User: The target is a DUF3293 domain-containing protein from Vibrio, possibly just one domain of it, and the binder is a nanobody.

Target: MAIDSDLWQAYCDPYFRFERQLMCSQFAIITAWNPKSIWLSKSDNDRNNQHLAQEVSHTCWCGVQVGNKDFTWFEESFAVQISQHEALELGRKYQQNAIYYVEGERLFLLSCLEEQSKVALGNWRSRCR

Starting nanobody: QVQLQESGGGLVQPGGSLRLSCSASGSVDGINIMGWYRQALGKQRELVANISYSGSAKYIDSVKGRFTISRDNAKNMVYLQMNSLKPEDTAVYFCNAQKFLKFKPDETKDYWGQGTQVTVSS

A model of the two together, with the target as the first chain:
């Protein structure tokens, strides 16, 4: 099954507000908010994120908001120093359609679905606000 | 790409009942709202009822108390139980699904079924 093309295109234009800088060259950006792209209440979303935070508690991580350019819409997310494979497993566990992964200066969008699509989105720092 | 297929329409006498069903298939993630609209001959399509993923339902005044919308998220189904049918309920009934897009909160996508005829006549 593939991600809906309109959703995929929307995922291709993310912006980030990091809680603090991660001191690593490779990390994932994942959330437990809005599983299956169903918009839940903030309290339900925060509860889901509490579970995700527990699972990554032994890693190097920080909070990051992922949203549109003016942050009129965003999800509370985690930047986590884990492998791409582990990040995809977490994304699937929390019913996310996609996650982001950073390798050096390069940002990637990765599908958590069976088609395993991957697209380069250019420099991740240019999307930080 | 959401495909919607309605069933359950037909001819019924005033005071009778019908139950409409609609199944969603394809890329069903992100379907936040499902609902029913109707279009009578010579009129614009109008909302009848809709229901959120969590089960919060809304109805137009003319059907309150007579129609009940429900949703089965596991099966991607929405239902409209229509009781105490009146001739003015005669219309083509369309299933609707609304996808909310992350990053683009003002750009909901609507998907429509082909419609099913409901005729209330003696």
């Amino acid at each position: 099954m593939a991600i809906d093309s309109d959703l995929w295109q929307a995922y291709c234009d993310p912006y980030f507000r990091f809680e603090r800088q991660l001191m690593c060259s490779q990390f994932a950006i994942i959330t437990a908010w809005n599983p299956k792209s169903i918009w839940l209440s903030k309290s339900d979303n925060d509860r889901n994120n509490q579970h995700l935070a527990q699972e990554v508690s032994h890693t190097c991580w920080c909070g990051v908001q992922v949203g549109n350019k003016d942050f009129t819409w965003f999800e509370e997310s985690f930047a986590v120093q884990i492998s791409q494979h582990e990040a995809l497993e977490l994304g699937r566990k929390y019913q996310q359609n996609a996650i982001y992964y950073v390798e050096g200066e390069r940002l990637f969008l990765l599908s958590c679905l069976e088609e395993q699509s991957k697209v380069a989105l250019g420099n991740w720092r240019s999307r930080c606000r | 790409q959401v495909q919607l297929q309605e069933s359950g329409g037909g001819l019924v006498q005033p005071g009778g009942s019908l139950r409409l069903s609609c199944s969603a298939s394809g890329s069903v993630d992100g379907i936040n709202i499902m609902g029913w609209y109707r279009q009578a001959l010579g009129k614009q399509r109008e909302l009848v009822a809709n229901i959120s993923y969590s089960g919060s339902a809304k109805y137009i005044d003319s059907v309150k108390g007579r129609f009940t919308i429900s949703r089965d998220n596991a099966k991607n189904m929405v239902y409209l139980q229509m009781n105490s049918l009146k001739p003015e309920d005669t219309a083509v009934y369309f299933c609707n699904a609304q996808k909310f897009l992350k990053f683009k909160p003002d750009e909901t996508k609507d998907y429509w079924g082909q419609g099913t005829q409901v005729t209330v006549s003696s």

Where is the site?

Model: It spans the target's N-terminus, a helix carrying D6, L7, A10 and Y11, the K36–W39 loop, and residues around N68 and W73. The nanobody, numbered sequentially rather than by an antibody scheme, meets it mainly through CDR1 and CDR3. Every structure, gain, loss or lack of effect here is computed, not measured.

User: With that nanobody as the template, what does G30W/K102F do?

Model: It underperforms badly in silico, with no reliable placement on the target. In the template, CDR1's G30 makes a backbone hydrogen bond with target K36, while CDR3's K102 lies against Y11 and W73 and forms a salt bridge with E75. Either new ring might crowd the site.

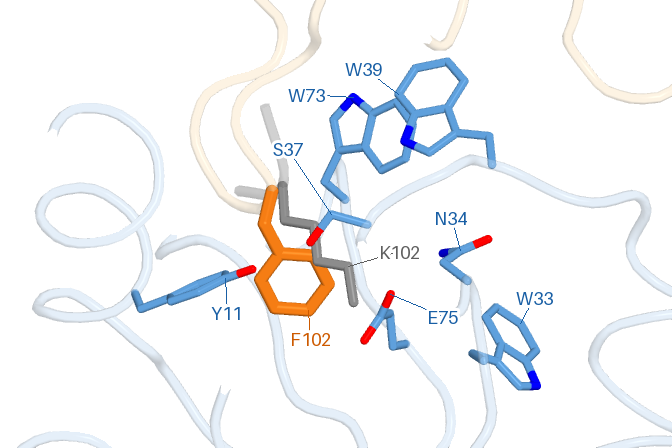
K102F near target Y11, W73 and E75, with the old side chain gray, the new one orange and target residues blue. Throughout, dashed lines are the polar contacts of just the one model drawn; the text goes by what most predictions agree on, which may be fewer bonds.

User: And D29G/L101D?

Model: The pair is predicted to be strongly deleterious, leaving the binding mode uncertain. CDR1's D29 touches target K36, and CDR3's L101 rests on D6 and L7. Aspartate beside D6 could be repelled, though the glycine may also contribute.

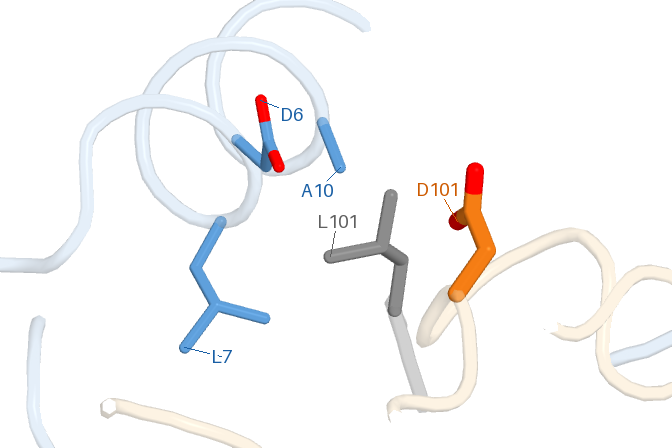
L101D beside target D6, L7 and A10.

User: What about F103W?

Model: It falls far below the template in silico. CDR3's F103 nestles among target A10, Y11, P14, V66, G67, N68 and W73. Tryptophan yields no dependable pose, perhaps because it is too large for that space.

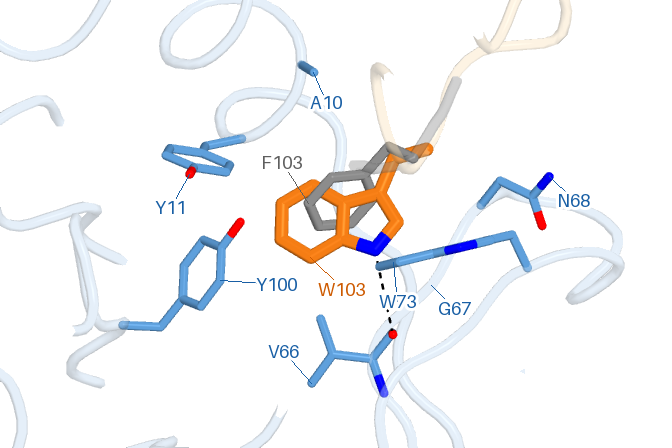
F103W among target A10, Y11, N68 and W73.

User: How does L101Q fare?

Model: The prediction is strongly deleterious, and no convincing complex forms. Since this change stands alone, it suggests that leucine's nonpolar contact with target L7 matters, and that even an uncharged polar substitute serves poorly.

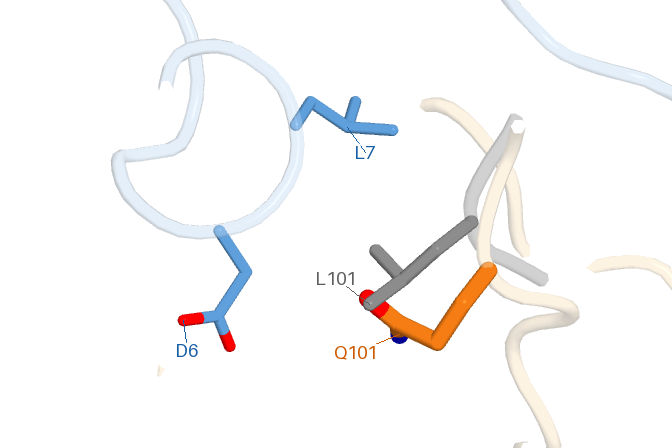
L101Q next to target D6 and L7.

User: What happens with N32G/Y53F?

Model: This variant underperforms by a wide margin in silico and cannot be placed reliably. CDR1's N32 hydrogen-bonds to the backbone of target S37 and W39, which glycine has no side chain to do. CDR2's Y53 leans on I38 and loses only its hydroxyl. I suspect position 32, but the pair cannot establish that.

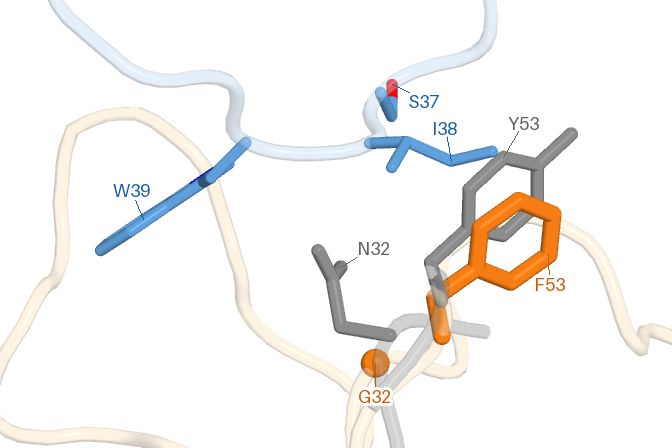
N32G/Y53F by target S37, I38 and W39.

User: And S27Y/K102P?

Model: It outperforms the template in silico and replaces it. CDR1's S27 touches only target D4, whereas tyrosine spreads along M1, A2, I3 and D4. Proline at 102 gives up lysine's hydrogen bonds and E75 salt bridge, but keeps Y11 and W73 and adds L7 and A10. Broader nonpolar contact plausibly helps, though neither change can be credited alone.

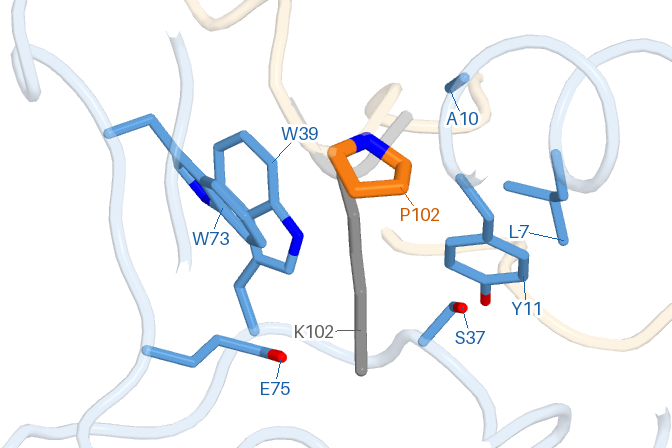
K102P with target L7, A10, Y11, W73 and E75.

User: What does F103I/D110Q do?

Model: It is predicted to be beneficial, and both changes enter the template. Isoleucine keeps target Y11, P14, G67, N68 and W73 and adds D13, while losing A10, V66 and the backbone hydrogen bond to N68. Binder K104 now touches A10. Position 110, in CDR3, has no lasting target contact either way. A compact side chain or one less negative charge might help, but the contacts don't settle it.

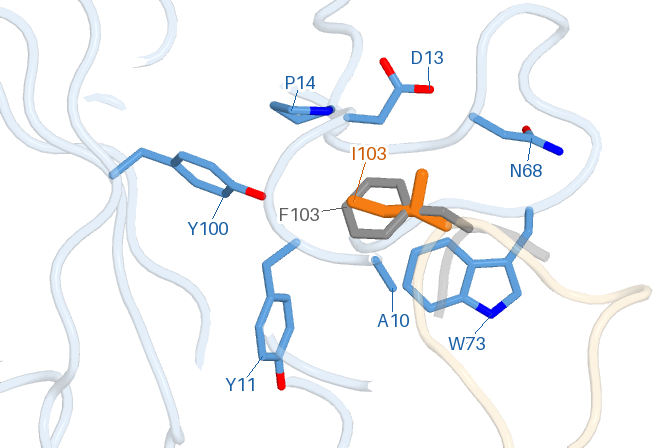
F103I among target Y11, D13, P14, N68 and W73.

User: How about N32D/P105K?

Model: In silico it underperforms severely, without a trustworthy pose. Aspartate lacks the amide with which N32 can donate hydrogen bonds to the target backbone. Lysine replaces CDR3's rigid P105, which rests against target W73. Either loss could be responsible.

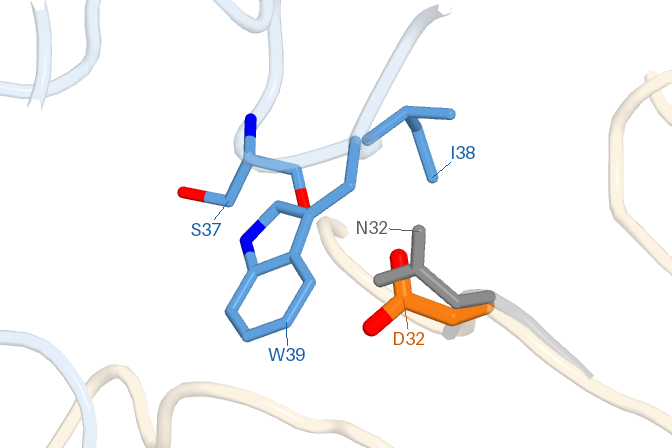
N32D near target S37, I38 and W39, with the variant laid onto the template's pose.

User: And I31E/P105H?

Model: These changes are predicted to be highly deleterious, and the placement becomes uncertain. CDR1's I31 only grazes target I38, so its contacts explain little. Replacing P105 may disturb the loop against W73, although neither variant isolates that position.

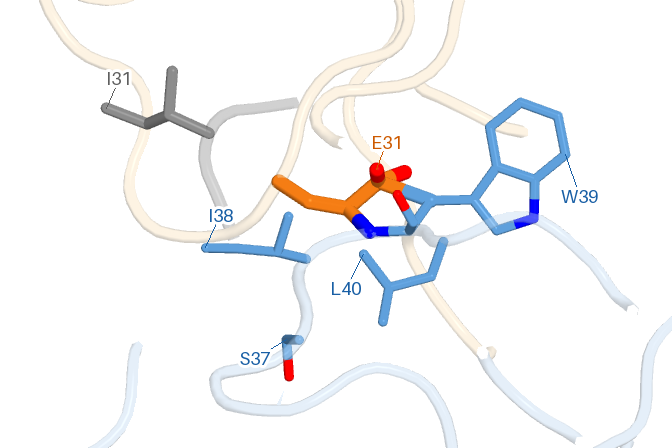
I31E near target S37, I38, W39 and L40.

User: What comes of Y53T/P102F?

Model: It heavily underperforms the template in silico, with no well-defined complex. Threonine offers target I38 less surface than tyrosine, and phenylalanine may not fit where proline meets L7, A10, Y11 and W73. Both variants carrying F102 fare poorly, but each includes another change.

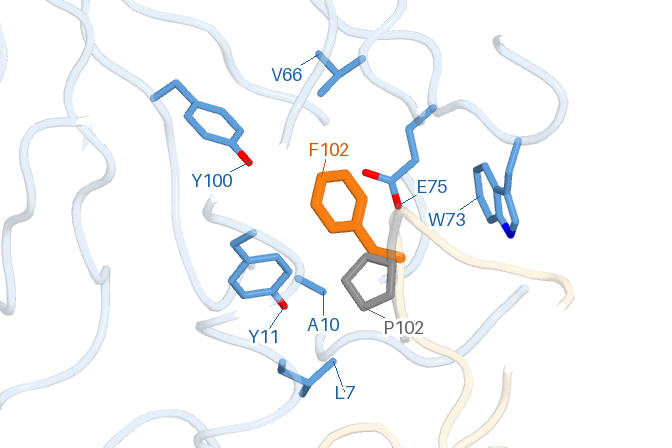
P102F among target L7, A10, Y11 and W73.

User: What about K99F/K109Y?

Model: The predicted effect is strongly deleterious. In CDR3, K99 loses its salt bridge with target D4, and phenylalanine finds no stable contact, while Y109 touches D6 as lysine does. Binder Y27 gains contact with L7 and a hydrogen bond to N97, and binder Y111 hydrogen-bonds to D4. These apparently cannot offset removing positive charge beside an acidic patch.

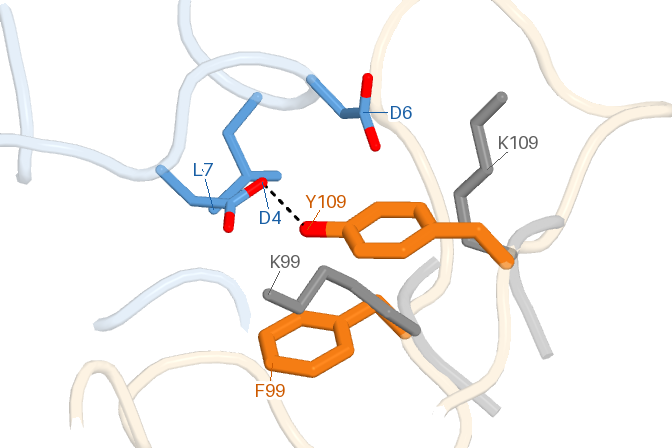
K99F/K109Y facing target D4, D6 and L7.

User: And G30Y?

Model: It underperforms greatly in silico. Tyrosine reaches target D4, L7 and S37, but the backbone hydrogen bond with K36 disappears, the nanobody shifts, and its Y27 loses M1 and I3. As the G30W variant also hints, there seems to be little room here for a ring.

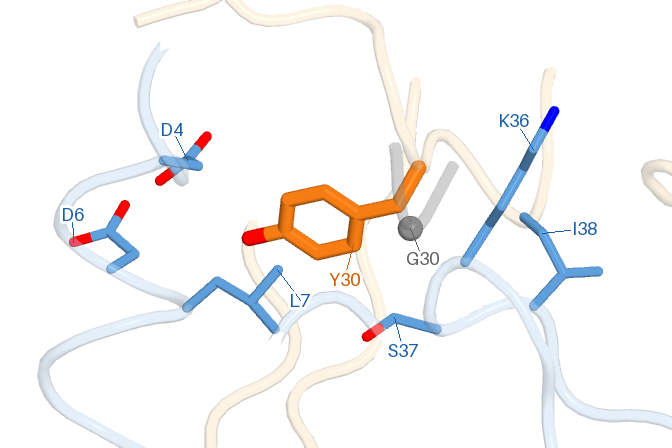
G30Y with target D4, L7, K36 and S37.

User: How does N32L do?

Model: It is predicted to be very deleterious, with no credible pose. Leucine is close to asparagine in size, but its side chain cannot hydrogen-bond to target S37 and W39. Together with the glycine and aspartate variants, this points to a need for the amide.

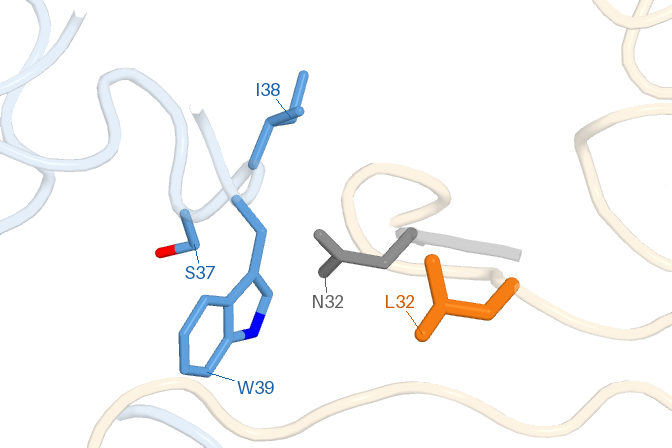
N32L against target S37, I38 and W39.

User: What does K104M do?

Model: It underperforms in silico, though not drastically. This CDR3 position touches target A10 with either side chain, and binder Y111 gains a hydrogen bond to D6. The contacts don't explain the decline, though the lost positive charge might.

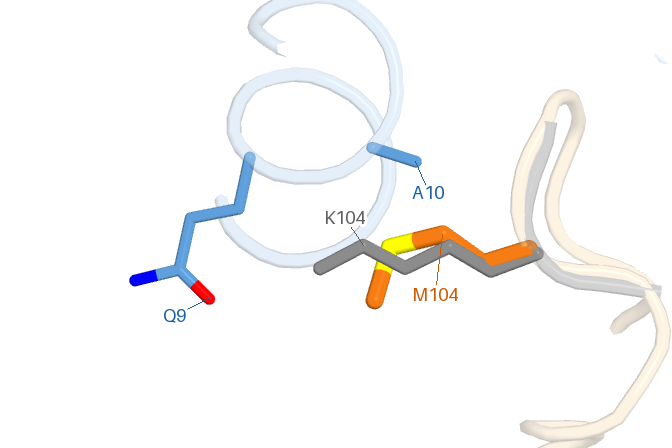
K104M beside target Q9 and A10.

User: And K99R?

Model: This change is predicted to be beneficial and joins the template. Arginine keeps the salt bridge with target D4 and also lies against D4 and L7. Binder Y27 adds contacts with L7 and L113 and a hydrogen bond to N97. Since Y27 makes some of those gains with K99F/K109Y too, the advantage probably depends on keeping the charge while extending the contact.

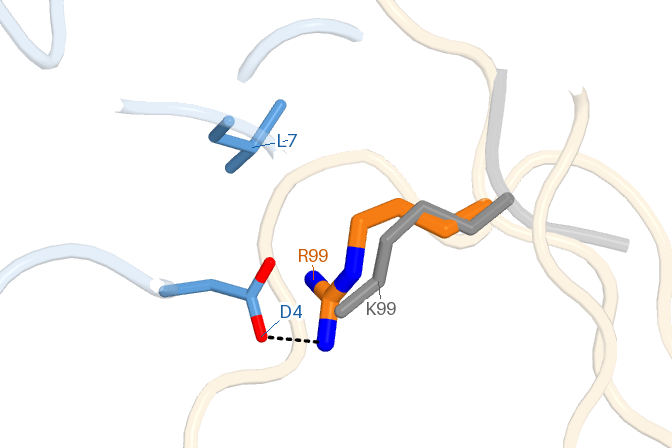
K99R with target D4 and L7.

User: Which design is best overall?

Model: The one carrying S27Y/K99R/K102P/F103I/D110Q. It far outperforms the start in silico, and its interface is modelled with confidence.

Final nanobody: QVQLQESGGGLVQPGGSLRLSCSASGYVDGINIMGWYRQALGKQRELVANISYSGSAKYIDSVKGRFTISRDNAKNMVYLQMNSLKPEDTAVYFCNAQRFLPIKPDETKQYWGQGTQVTVSS

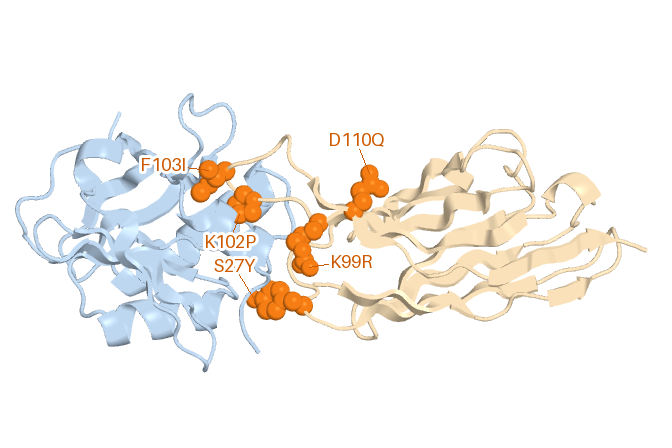
The final complex, with the target pale blue, the binder pale orange and the side chains that differ from the start as orange spheres.

User: What does this target want from a binder?

Model: The predictions favor a positive side chain at binder position 99, preferably arginine, facing target D4, followed by nonpolar L101, P102 and I103 covering the helix and W73. In CDR1, they favor Y27 along the target's N-terminus, glycine at 30 against K36, and asparagine at 32 bonding to the loop backbone. The support for Y27, P102 and I103 comes from paired changes, as does the case for keeping Y53 against I38 and P105 against W73.

They argue against bulky rings at 30, tryptophan at 103, polar residues at 101, losing the amide at 32 and swapping K104 for methionine. Less certainly, they also disfavor phenylalanine at 102 and removing the positive charges facing D4 and D6.